A tryptophan on a helix of the target is the landmark of this site: the starting binder lays residues from both its first and its last helix against it. The target is a nuclear transport factor 2 family protein from an unclassified Marinobacter, and the binder is a small helical protein.

Target sequence: MTVHSFNGHDATTNQQLSLLQEFMNLFNTIQAKRIGPLDAVYHPDVKFQDPFVTIQTRPELARYLEAAYHNVLSCRFQFGDPVLSGNAAYLPWLMTVCHKRLRGGDPIVVEGVSYLRDCDGRIIWHRDYFDAGQLVYENIPVLGAVVRWLRRHAG
Starting binder: GLSAEAIALIKRVIREAIKNSEDNASINKLAKEQYRTAEKIQAAGGKDQGLIAELKAGLDKLKAEAKKEGNIEVVPLVEAIQLILYYSQ

Co-folded model of the target and the binder:
């Protein structure tokens, strides 16, 4: 079965899958501290959210990604199969990242999902869901001390 | 008020934020300001509510600046301090 055999949505679904491929390519080319052009993937009015921030507009997203990857030594995504619903896509992934200020640069594995909505053939909404503990809290030793303190005092 | 253990832990977390902002002058300056406020709280025995309010406001500013600048290391450090303050009051 090919992509164009989906129930009456073949052309729209093909556009979504092509957009998702461009999205996946963009994030798997970051490992050399090179952020590919966002114009092909993101709508100018995109809204982005992850566990740390909410960003509005494509220029601000570019600034955020550039800053967030500043200390990344390498980053690779293993993308799973997307689930499509209307103009939305749920794209699961496994990220392996080496960050010079987290875990001494040793590999950190984080499971997550990108929720994406498209408009005019580009992503207009992007939200990443992942456990900030897997990425950051577990990999900065002083935060372990905070968790132990909280367990004694919060409950 | 803040216990001696809570103040010491807050200071440890702020020192980590200072370390993780050495390449960003605006974040680094704000983090150092919070450390000085924590020292004043410690000197006052952890009971000066004006200084504690000053720390809370300063942490809000620090978190906002870290978010604006994309410093994903400092944001959770500030949030950890905010949790210590919440459960100490």
């Amino acid at each position: 079965m090919t992509v164009h055999s989906f129930n009456g949505h073949d052309a729209t679904t093909n556009q979504q899958l092509s957009l998702l491929q461009e999205f996946m390519n963009l994030f798997n080319t970051i490992q050399a501290k090179r952020i590919g052009p966002l114009d092909a993937v993101y709508h100018p009015d995109v809204k982005f959210q992850d566990p740390f921030v909410t960003i509005q507009t494509r220029p601000e997203l570019a600034r955020y990604l550039e800053a967030a990857y500043h200390n990344v030594l390498s980053c690779r995504f293993q993308f799973g199969d997307p689930v499509l619903s209307g103009n939305a896509a749920y794209l699961p992934w496994l990220m392996t990242v080496c960050h010079k200020r987290l875990r001494g640069g040793d590999p950190i594995v984080v499971e997550g999902v990108s929720y994406l909505r498209d408009c005019d053939g580009r992503i207009i909404w992007h939200r990443d869901y992942f456990d900030a503990g897997q990425l950051v809290y577990e990999n900065i030793p002083v935060l372990g001390a905070v968790v132990r303190w909280l367990r004694r005092h919060a409950g | 008020g803040l216990s001696a253990e809570a103040i010491a832990l807050i200071k440890r977390v702020i020192r980590e934020a200072i370390k993780n902002s050495e390449d960003n002058a605006s974040i680094n300056k704000l983090a150092k300001e919070q450390y000085r406020t924590a020292e004043k709280i410690q000197a006052a025995g952890g009971k000066d509510q004006g200084l504690i309010a000053e720390l809370k406001a300063g942490l809000d500013k620090l978190k906002a600046e870290a978010k604006k600048e994309g410093n994903i290391e400092v944001v959770p450090l500030v949030e950890a301090i905010q949790l210590i303050l919440y459960y100490s009051q």

The tryptophan is the target's Trp149. Binder residues Ala6, Leu9, Ile84 and Tyr87 pack on it, as does Glu5, which also forms a salt bridge with the target's Arg152. Around it lies a greasy patch that includes the target's Val142, Ala145 and Val146. Further along, the target's His99, Lys100 and Arg101 offer polar and positively charged partners. All structures and outcomes here are computed from predicted complexes and their interfaces, not measured, so whether any design really binds is unknown.

The first variant, K61V + E73Q, changes two binder residues of the starting design. Lys61, on helix 3, has no lasting contact with the target; Glu73, on helix 4, hydrogen-bonds to the target's His99. K61V + E73Q was evaluated for its effect on binding to the target, and the predicted call is neutral. Gln73 keeps the bond to His99 and also packs on the target's Arg101, while Val61 still touches nothing. Glutamine is polar like glutamate, which probably explains why little changes. The starting design remains the parent sequence.

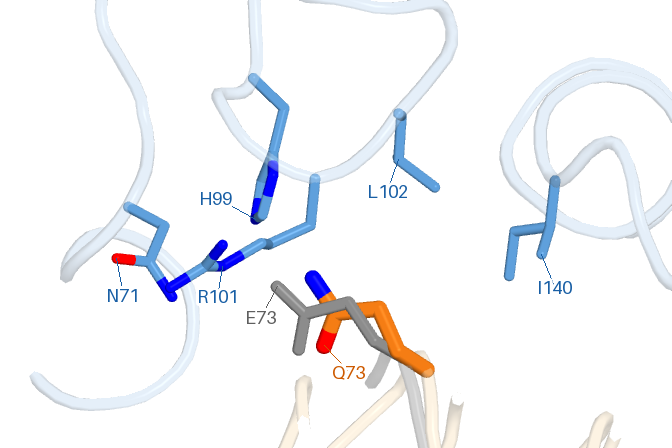
Close-up of E73Q, with the target's Asn71, His99, Arg101, Leu102 and Ile140 in blue, the old side chain in gray and the new one in orange. Each close-up shows one of several predicted models, with close polar atoms joined by dashes; the text follows the consensus of the predictions, so the two can differ.

Next comes V13E + E16Y + E69Y. In the parent sequence, binder Val13 lightly grazes the target's Val142 and Val146, Glu16 packs on Ile140 and Val142, and Glu69 sits near Ala67 with little contact. The V13E + E16Y + E69Y variant is predicted to bind much more weakly. The model no longer places the binder dependably, so no new contacts can be read. A charged Glu13 beside valines is one plausible problem, but the three mutations cannot be separated. The parent sequence stays.

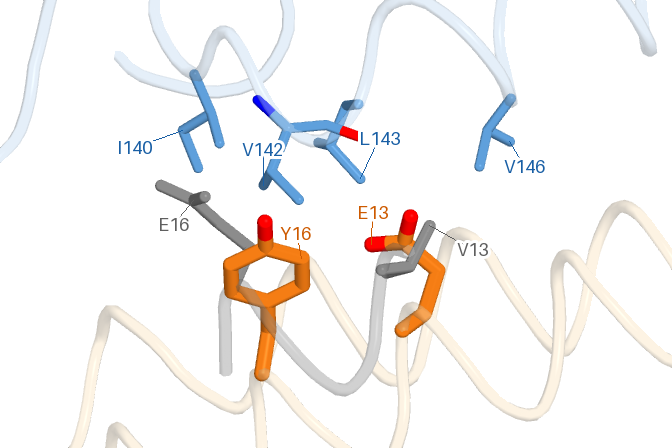
Close-up of V13E and E16Y near the target's Ile140, Val142, Leu143 and Val146.

L9G + I84Q goes to the tryptophan itself. Binder Leu9 packs on the target's Ala145, Val146 and Trp149, and Ile84 packs on Val146 and Trp149. In silico, L9G + I84Q should sharply lower affinity for the target. Again the predicted placement cannot be trusted. Glycine removes a greasy side chain and glutamine substitutes a polar one, so both mutations likely weaken the same nonpolar contact. The parent sequence is unchanged.

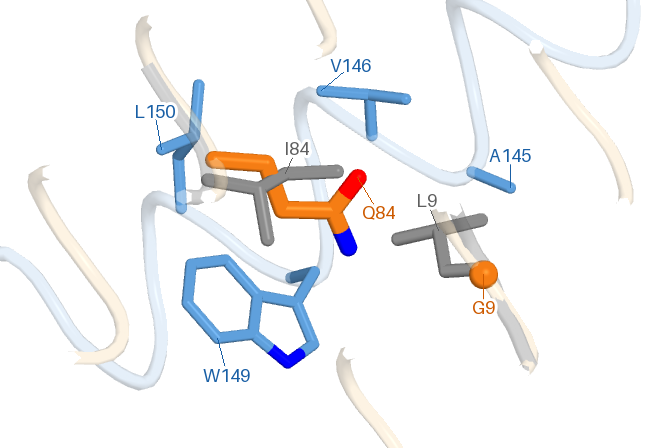
Close-up of L9G and I84Q, laid onto the earlier design's pose, with the target's Ala145, Val146, Trp149 and Leu150.

N20M + G70Y + I81V moves mostly to the other end of the site. Binder Asn20 bonds to the target's Arg101 through its backbone, Gly70 lies in a loop near Tyr64, Ala67 and Ala68 with only marginal contact, and Ile81 has no lasting contact. N20M + G70Y + I81V: a much better binder, by prediction. Tyr70 packs on the target's Val53, Ile55, Glu60, Arg63 and Tyr64 and hydrogen-bonds to Glu60. Met20 packs on Arg101 and Ile140, and binder Glu22 and Asp23 form salt bridges with Arg101 and Lys100. The large aromatic side chain where there was none probably helps, though its share is not isolated. This variant becomes the parent sequence.

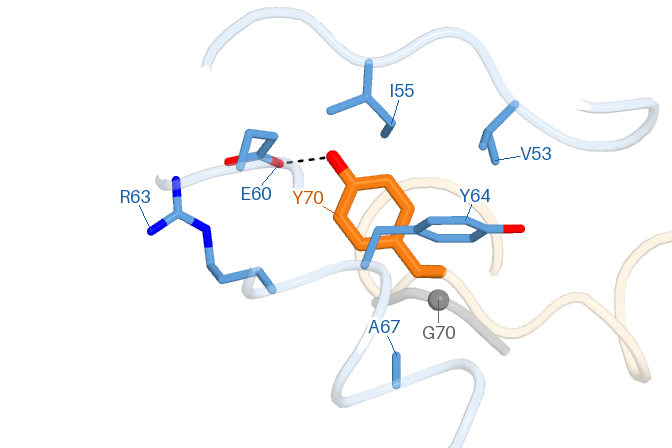
Close-up of G70Y with the target's Val53, Ile55, Glu60, Arg63, Tyr64 and Ala67.

E5W + Y87W puts two tryptophans near the target's own. Binder Glu5 packs on Trp149 and pairs with Arg152; Tyr87 packs on Trp149, Leu150 and Ala154. In the E5W + Y87W variant, the binder's hold on the target is predicted to be weaker. Trp87 keeps all of Tyr87's contacts, but Trp5 has only slight contact with Trp149 and Arg152. An uncharged ring cannot replace the salt bridge, a likely part of the loss. The parent sequence stays.

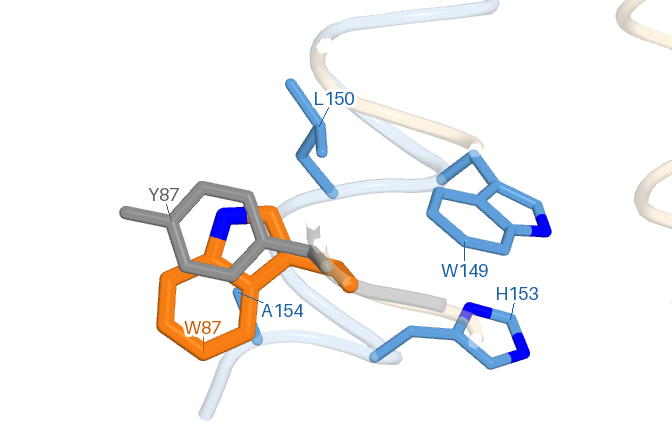
Close-up of Y87W with the target's Trp149, Leu150, His153 and Ala154.

E5L + K19P + M20F returns to Glu5 and adds two neighbors on helix 1: Lys19, which makes only passing contact with the target's Arg101, and Met20, which packs on Arg101 and Ile140. Under E5L + K19P + M20F, predicted binding to the target is worse. Leu5 still packs on Trp149 but loses the salt bridge with Arg152, as an uncharged side chain must. Pro19 packs on Arg101, and Phe20 reaches His99, Arg101, Leu102 and Ile140, so added contact here does not make up the deficit. The parent sequence is kept.

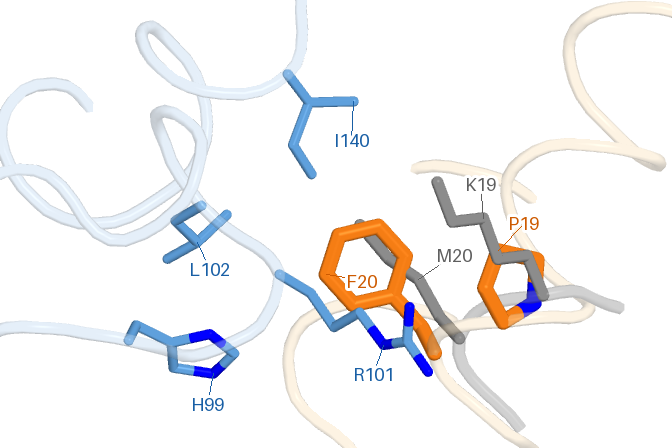
Close-up of M20F and K19P with the target's His99, Arg101, Leu102 and Ile140.

L9Y + R12K + Y70W alters three contact residues. Leu9 packs on the target's Ala145, Val146 and Trp149, Arg12 packs on Val142, and Tyr70 holds its broad patch and its bond to Glu60. L9Y + R12K + Y70W was evaluated for its effect on binding to the target, and the predicted call is unfavorable. Tyr9 loses Val146, Lys12 keeps Val142, and Trp70 contacts Ile55, Arg63, Tyr64 and Ala67 but no longer Glu60. Binder Glu5 also gives up its salt bridge with Arg152. The lost polar partners may matter, but no single mutation can be blamed. The parent sequence stands.

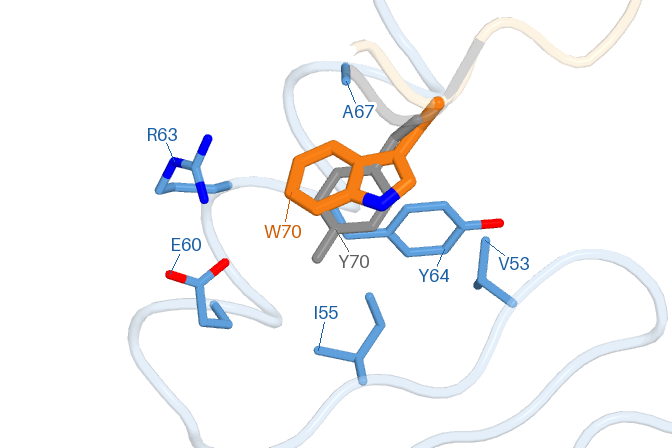
Close-up of Y70W with the target's Val53, Ile55, Glu60, Arg63, Tyr64 and Ala67.

E16D + D23L trims one acid and removes another. Binder Glu16 packs on the target's Val142, and Asp23, in a loop, forms a salt bridge with Lys100. The E16D + D23L variant is predicted to bind about as strongly. Asp16 keeps Val142, while Leu23 packs on the target's His70. Binder Glu22 now pairs with Lys100, which may offset the charge lost at position 23. The parent sequence does not change.

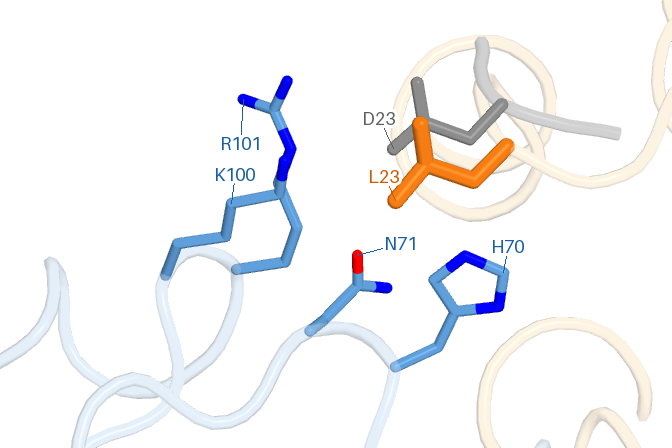
Close-up of D23L with the target's His70, Asn71, Lys100 and Arg101.

V13M + Y70E + E73Y starts from binder Val13 packing on the target's Val142, Tyr70 on its usual patch, and Glu73 both packing on and hydrogen-bonding to His99. In silico, V13M + Y70E + E73Y should greatly lower affinity for the target. The predicted placement becomes unreliable, leaving no contacts to interpret. Glu70 would bring a negative charge toward the target's Glu60, a possible source of repulsion, but the other mutations may contribute. The parent sequence remains.

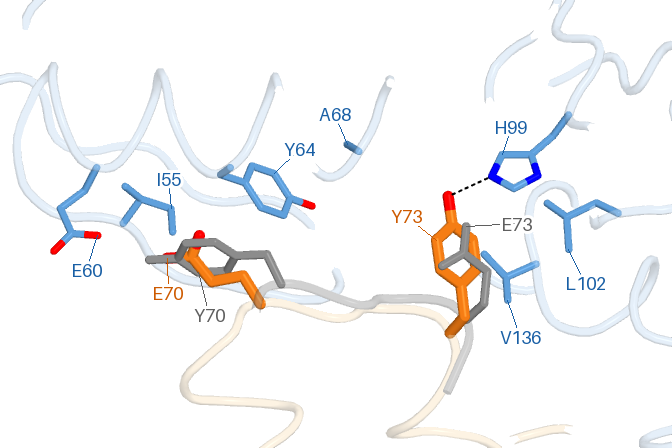
Close-up of Y70E and E73Y with the target's Ile55, Glu60, Tyr64, Ala68, His99, Leu102 and Val136.

Y70H + A80F pairs a smaller ring in the loop with a larger one on helix 4, where binder Ala80 packs on the target's Val146. Y70H + A80F: a worse binder, by prediction. The binder's new His70 touches only Tyr64 and Ala67 of Tyr70's neighborhood. Phe80 spreads over the target's Tyr137, Ile140, Leu143 and Val146, yet binder Ile84 loses Val146. The smaller ring probably covers its patch less well, and the gains at position 80 do not compensate. The parent sequence is retained.

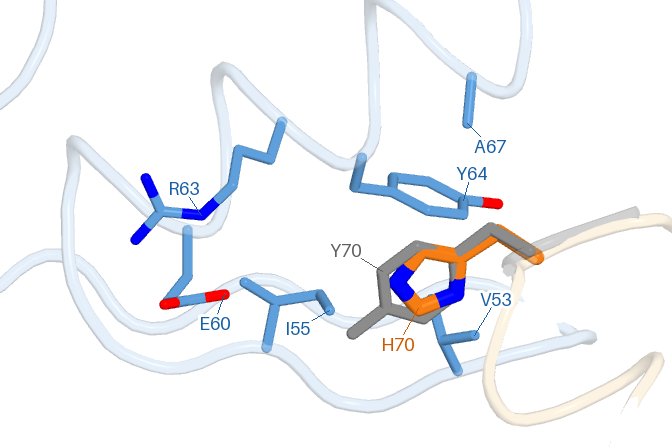
Close-up of Y70H with the target's Val53, Ile55, Glu60, Arg63, Tyr64 and Ala67.

M20D + Y70G tests a charge at position 20, where Met20 packs on the target's Arg101 and Ile140, alongside removal of the Tyr70 side chain. In the M20D + Y70G variant, the binder's hold on the target is predicted to be far weaker. Asp20 does form a salt bridge with Arg101, but Gly70 keeps only faint contact with Tyr64 and Ala68, and binder Asp23 loses Lys100. Glycine has no side chain to cover the patch, a likely contributor. The parent sequence holds.

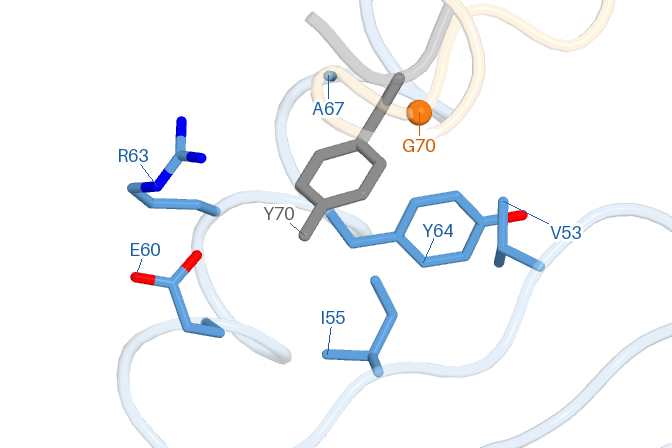
Close-up of Y70G with the target's Val53, Ile55, Glu60, Arg63, Tyr64 and Ala67.

N24Y + P76I changes a loop residue, Asn24, with no lasting contact, and a helix 4 residue, Pro76, which packs on the target's Tyr137. Under N24Y + P76I, predicted binding to the target is better. Tyr24 packs on the target's His70, and Ile76 packs on both Val136 and Tyr137. Binder Asp23 trades its salt bridge with Lys100 for a hydrogen bond to His70, while Glu22 picks up Lys100. The added aromatic and greasy contacts plausibly help, in unknown proportion. This variant becomes the parent sequence.

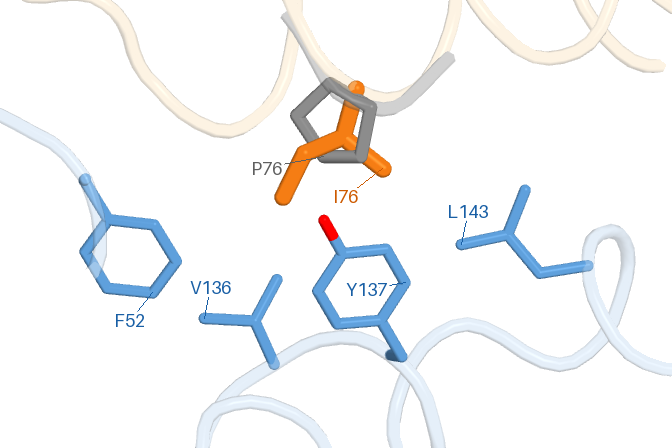
Close-up of P76I with the target's Phe52, Val136, Tyr137 and Leu143.

E16Q + N71D removes one negative charge and adds another. Binder Glu16 packs on the target's Val142; Asn71, beside Tyr70, has no lasting contact. E16Q + N71D was evaluated for its effect on binding to the target, and the predicted call is favorable. Gln16 packs on Pro141 and Val142. Asp71 forms a salt bridge with the target's Arg101, joined there by binder Glu73, while Glu22 lets go of both Lys100 and Arg101. Placing an acid near an arginine is a likely benefit, though E16Q is not ruled out as a contributor. This variant is the new parent sequence.

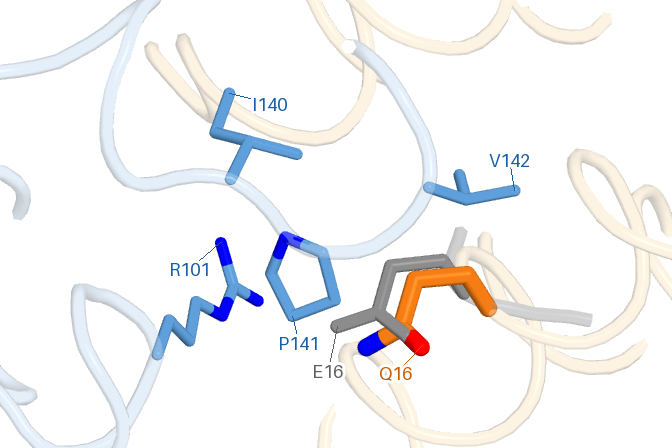
Close-up of E16Q with the target's Arg101, Ile140, Pro141 and Val142.

Q16E + M20S restores the acid at position 16 and shortens position 20. Gln16 packs on the target's Pro141 and Val142; Met20 packs on Arg101 and bonds to it through its backbone. The Q16E + M20S variant is predicted to bind more weakly. Glu16 keeps both contacts, but Ser20 only skims Arg101 and the target's Asn71, and binder Asp71 and Glu73 lose their salt bridges with Arg101. Serine is probably too small to replace methionine's cover. The parent sequence stays.

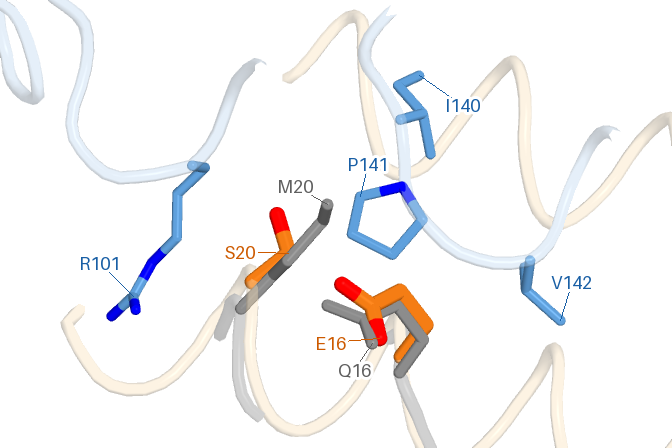
Close-up of Q16E and M20S with the target's Arg101, Ile140, Pro141 and Val142.

L9V + D71F shortens Leu9, which packs on the target's Ala145, Val146 and Trp149, and replaces Asp71, which pairs with Arg101. In silico, L9V + D71F should lower affinity for the target by a wide margin. Val9 loses Ala145, and Phe71 finds no lasting contact. Binder Glu73 also leaves Arg101 and bonds to His99. Phenylalanine has no charge to offer Arg101, which likely accounts for part of the drop. The parent sequence is unchanged.

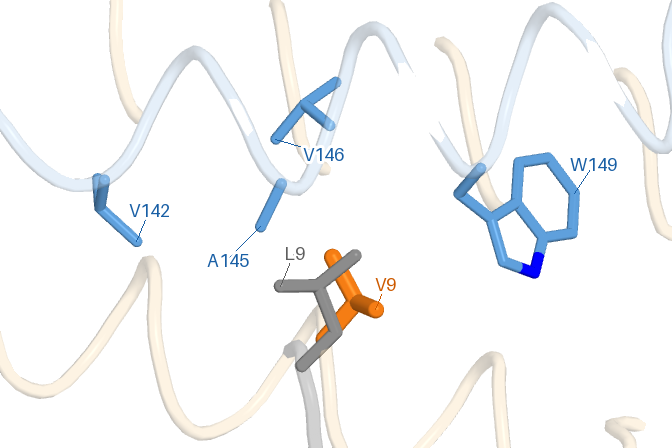
Close-up of L9V with the target's Val142, Ala145, Val146 and Trp149.

E69W + I84M changes Glu69, only marginally in contact with the target's Ala67, and Ile84, which packs on Val146 and Trp149. E69W + I84M: no real change in predicted binding. Trp69 gains nothing steady, and Met84 keeps both of isoleucine's contacts. One greasy side chain apparently substitutes for another here. The parent sequence stays.

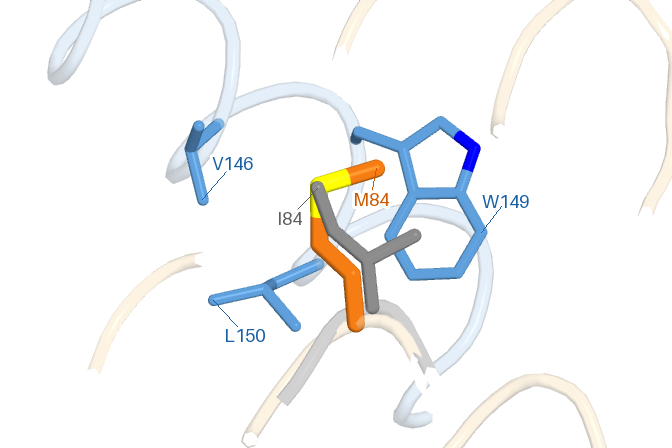
Close-up of I84M with the target's Val146, Trp149 and Leu150.

R15K + M20S + Y70G combines binder Arg15, which has no lasting contact, with Met20 and Tyr70, both in their usual places. In the R15K + M20S + Y70G variant, the binder's hold on the target is predicted to be far weaker. Lys15 still touches nothing. Ser20 keeps the backbone bond to Arg101 but not the packing, Gly70 only brushes Ala67 and the target's Asn71, and binder Glu73 loses its salt bridge with Arg101. Losing the tyrosine side chain is again a likely contributor. The parent sequence is kept.

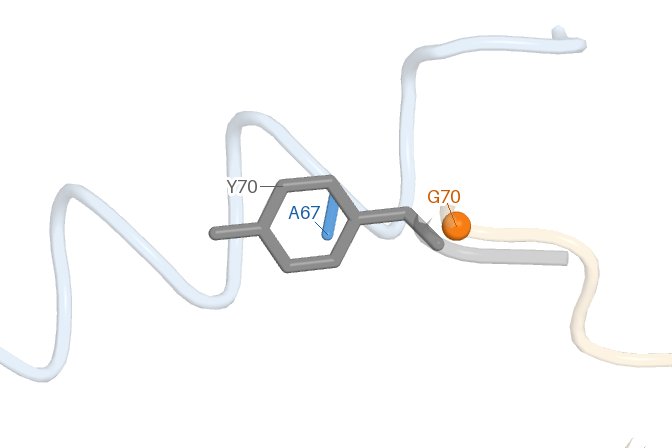
Close-up of Y70G, with the old binder laid onto the new pose, beside the target's Ala67.

The best design is therefore the E16Q + N71D variant, which also carries N20M, G70Y, I81V, N24Y and P76I. It is predicted to bind far better than the starting design.

Best binder: GLSAEAIALIKRVIRQAIKMSEDYASINKLAKEQYRTAEKIQAAGGKDQGLIAELKAGLDKLKAEAKKEYDIEVVILVEAVQLILYYSQ

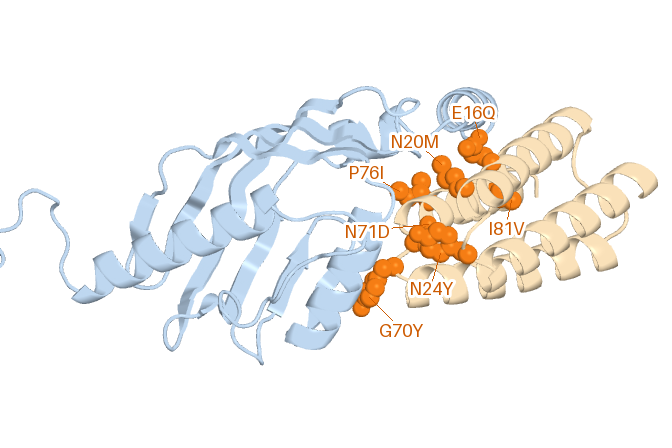
The whole final complex, with the target in pale blue, the binder in pale orange, and the side chains that differ from the start as orange spheres.

What the predictions favor is a greasy core flanked by well-placed polar groups. Around the target's Trp149 and Val146, binder positions 9 and 84 want nonpolar side chains. Leucine is the best seen at 9, though its replacements always came with other mutations, and methionine serves as well as isoleucine at 84. Glu5 suits the place between Trp149 and Arg152, since both variants that replace it with an uncharged residue are predicted to be worse, again with other mutations present.

Position 70 favors tyrosine, which combines a broad aromatic surface with a hydrogen bond to the target's Glu60. Tryptophan, histidine, glutamate and glycine all appear in variants predicted to be weaker, though never alone. Position 20 favors methionine over the phenylalanine, aspartate and serine tried, with the same caution. Near the target's Arg101, an acid at position 71 looks useful, while tyrosine at 24 and isoleucine at 76 arrive together in a variant predicted to be better and cannot be ranked.

The things to avoid are polar or missing side chains against the Trp149 patch, loss of the tyrosine at 70, and the assumption that more contact means better binding: several variants gain contacts and are still predicted to be weaker.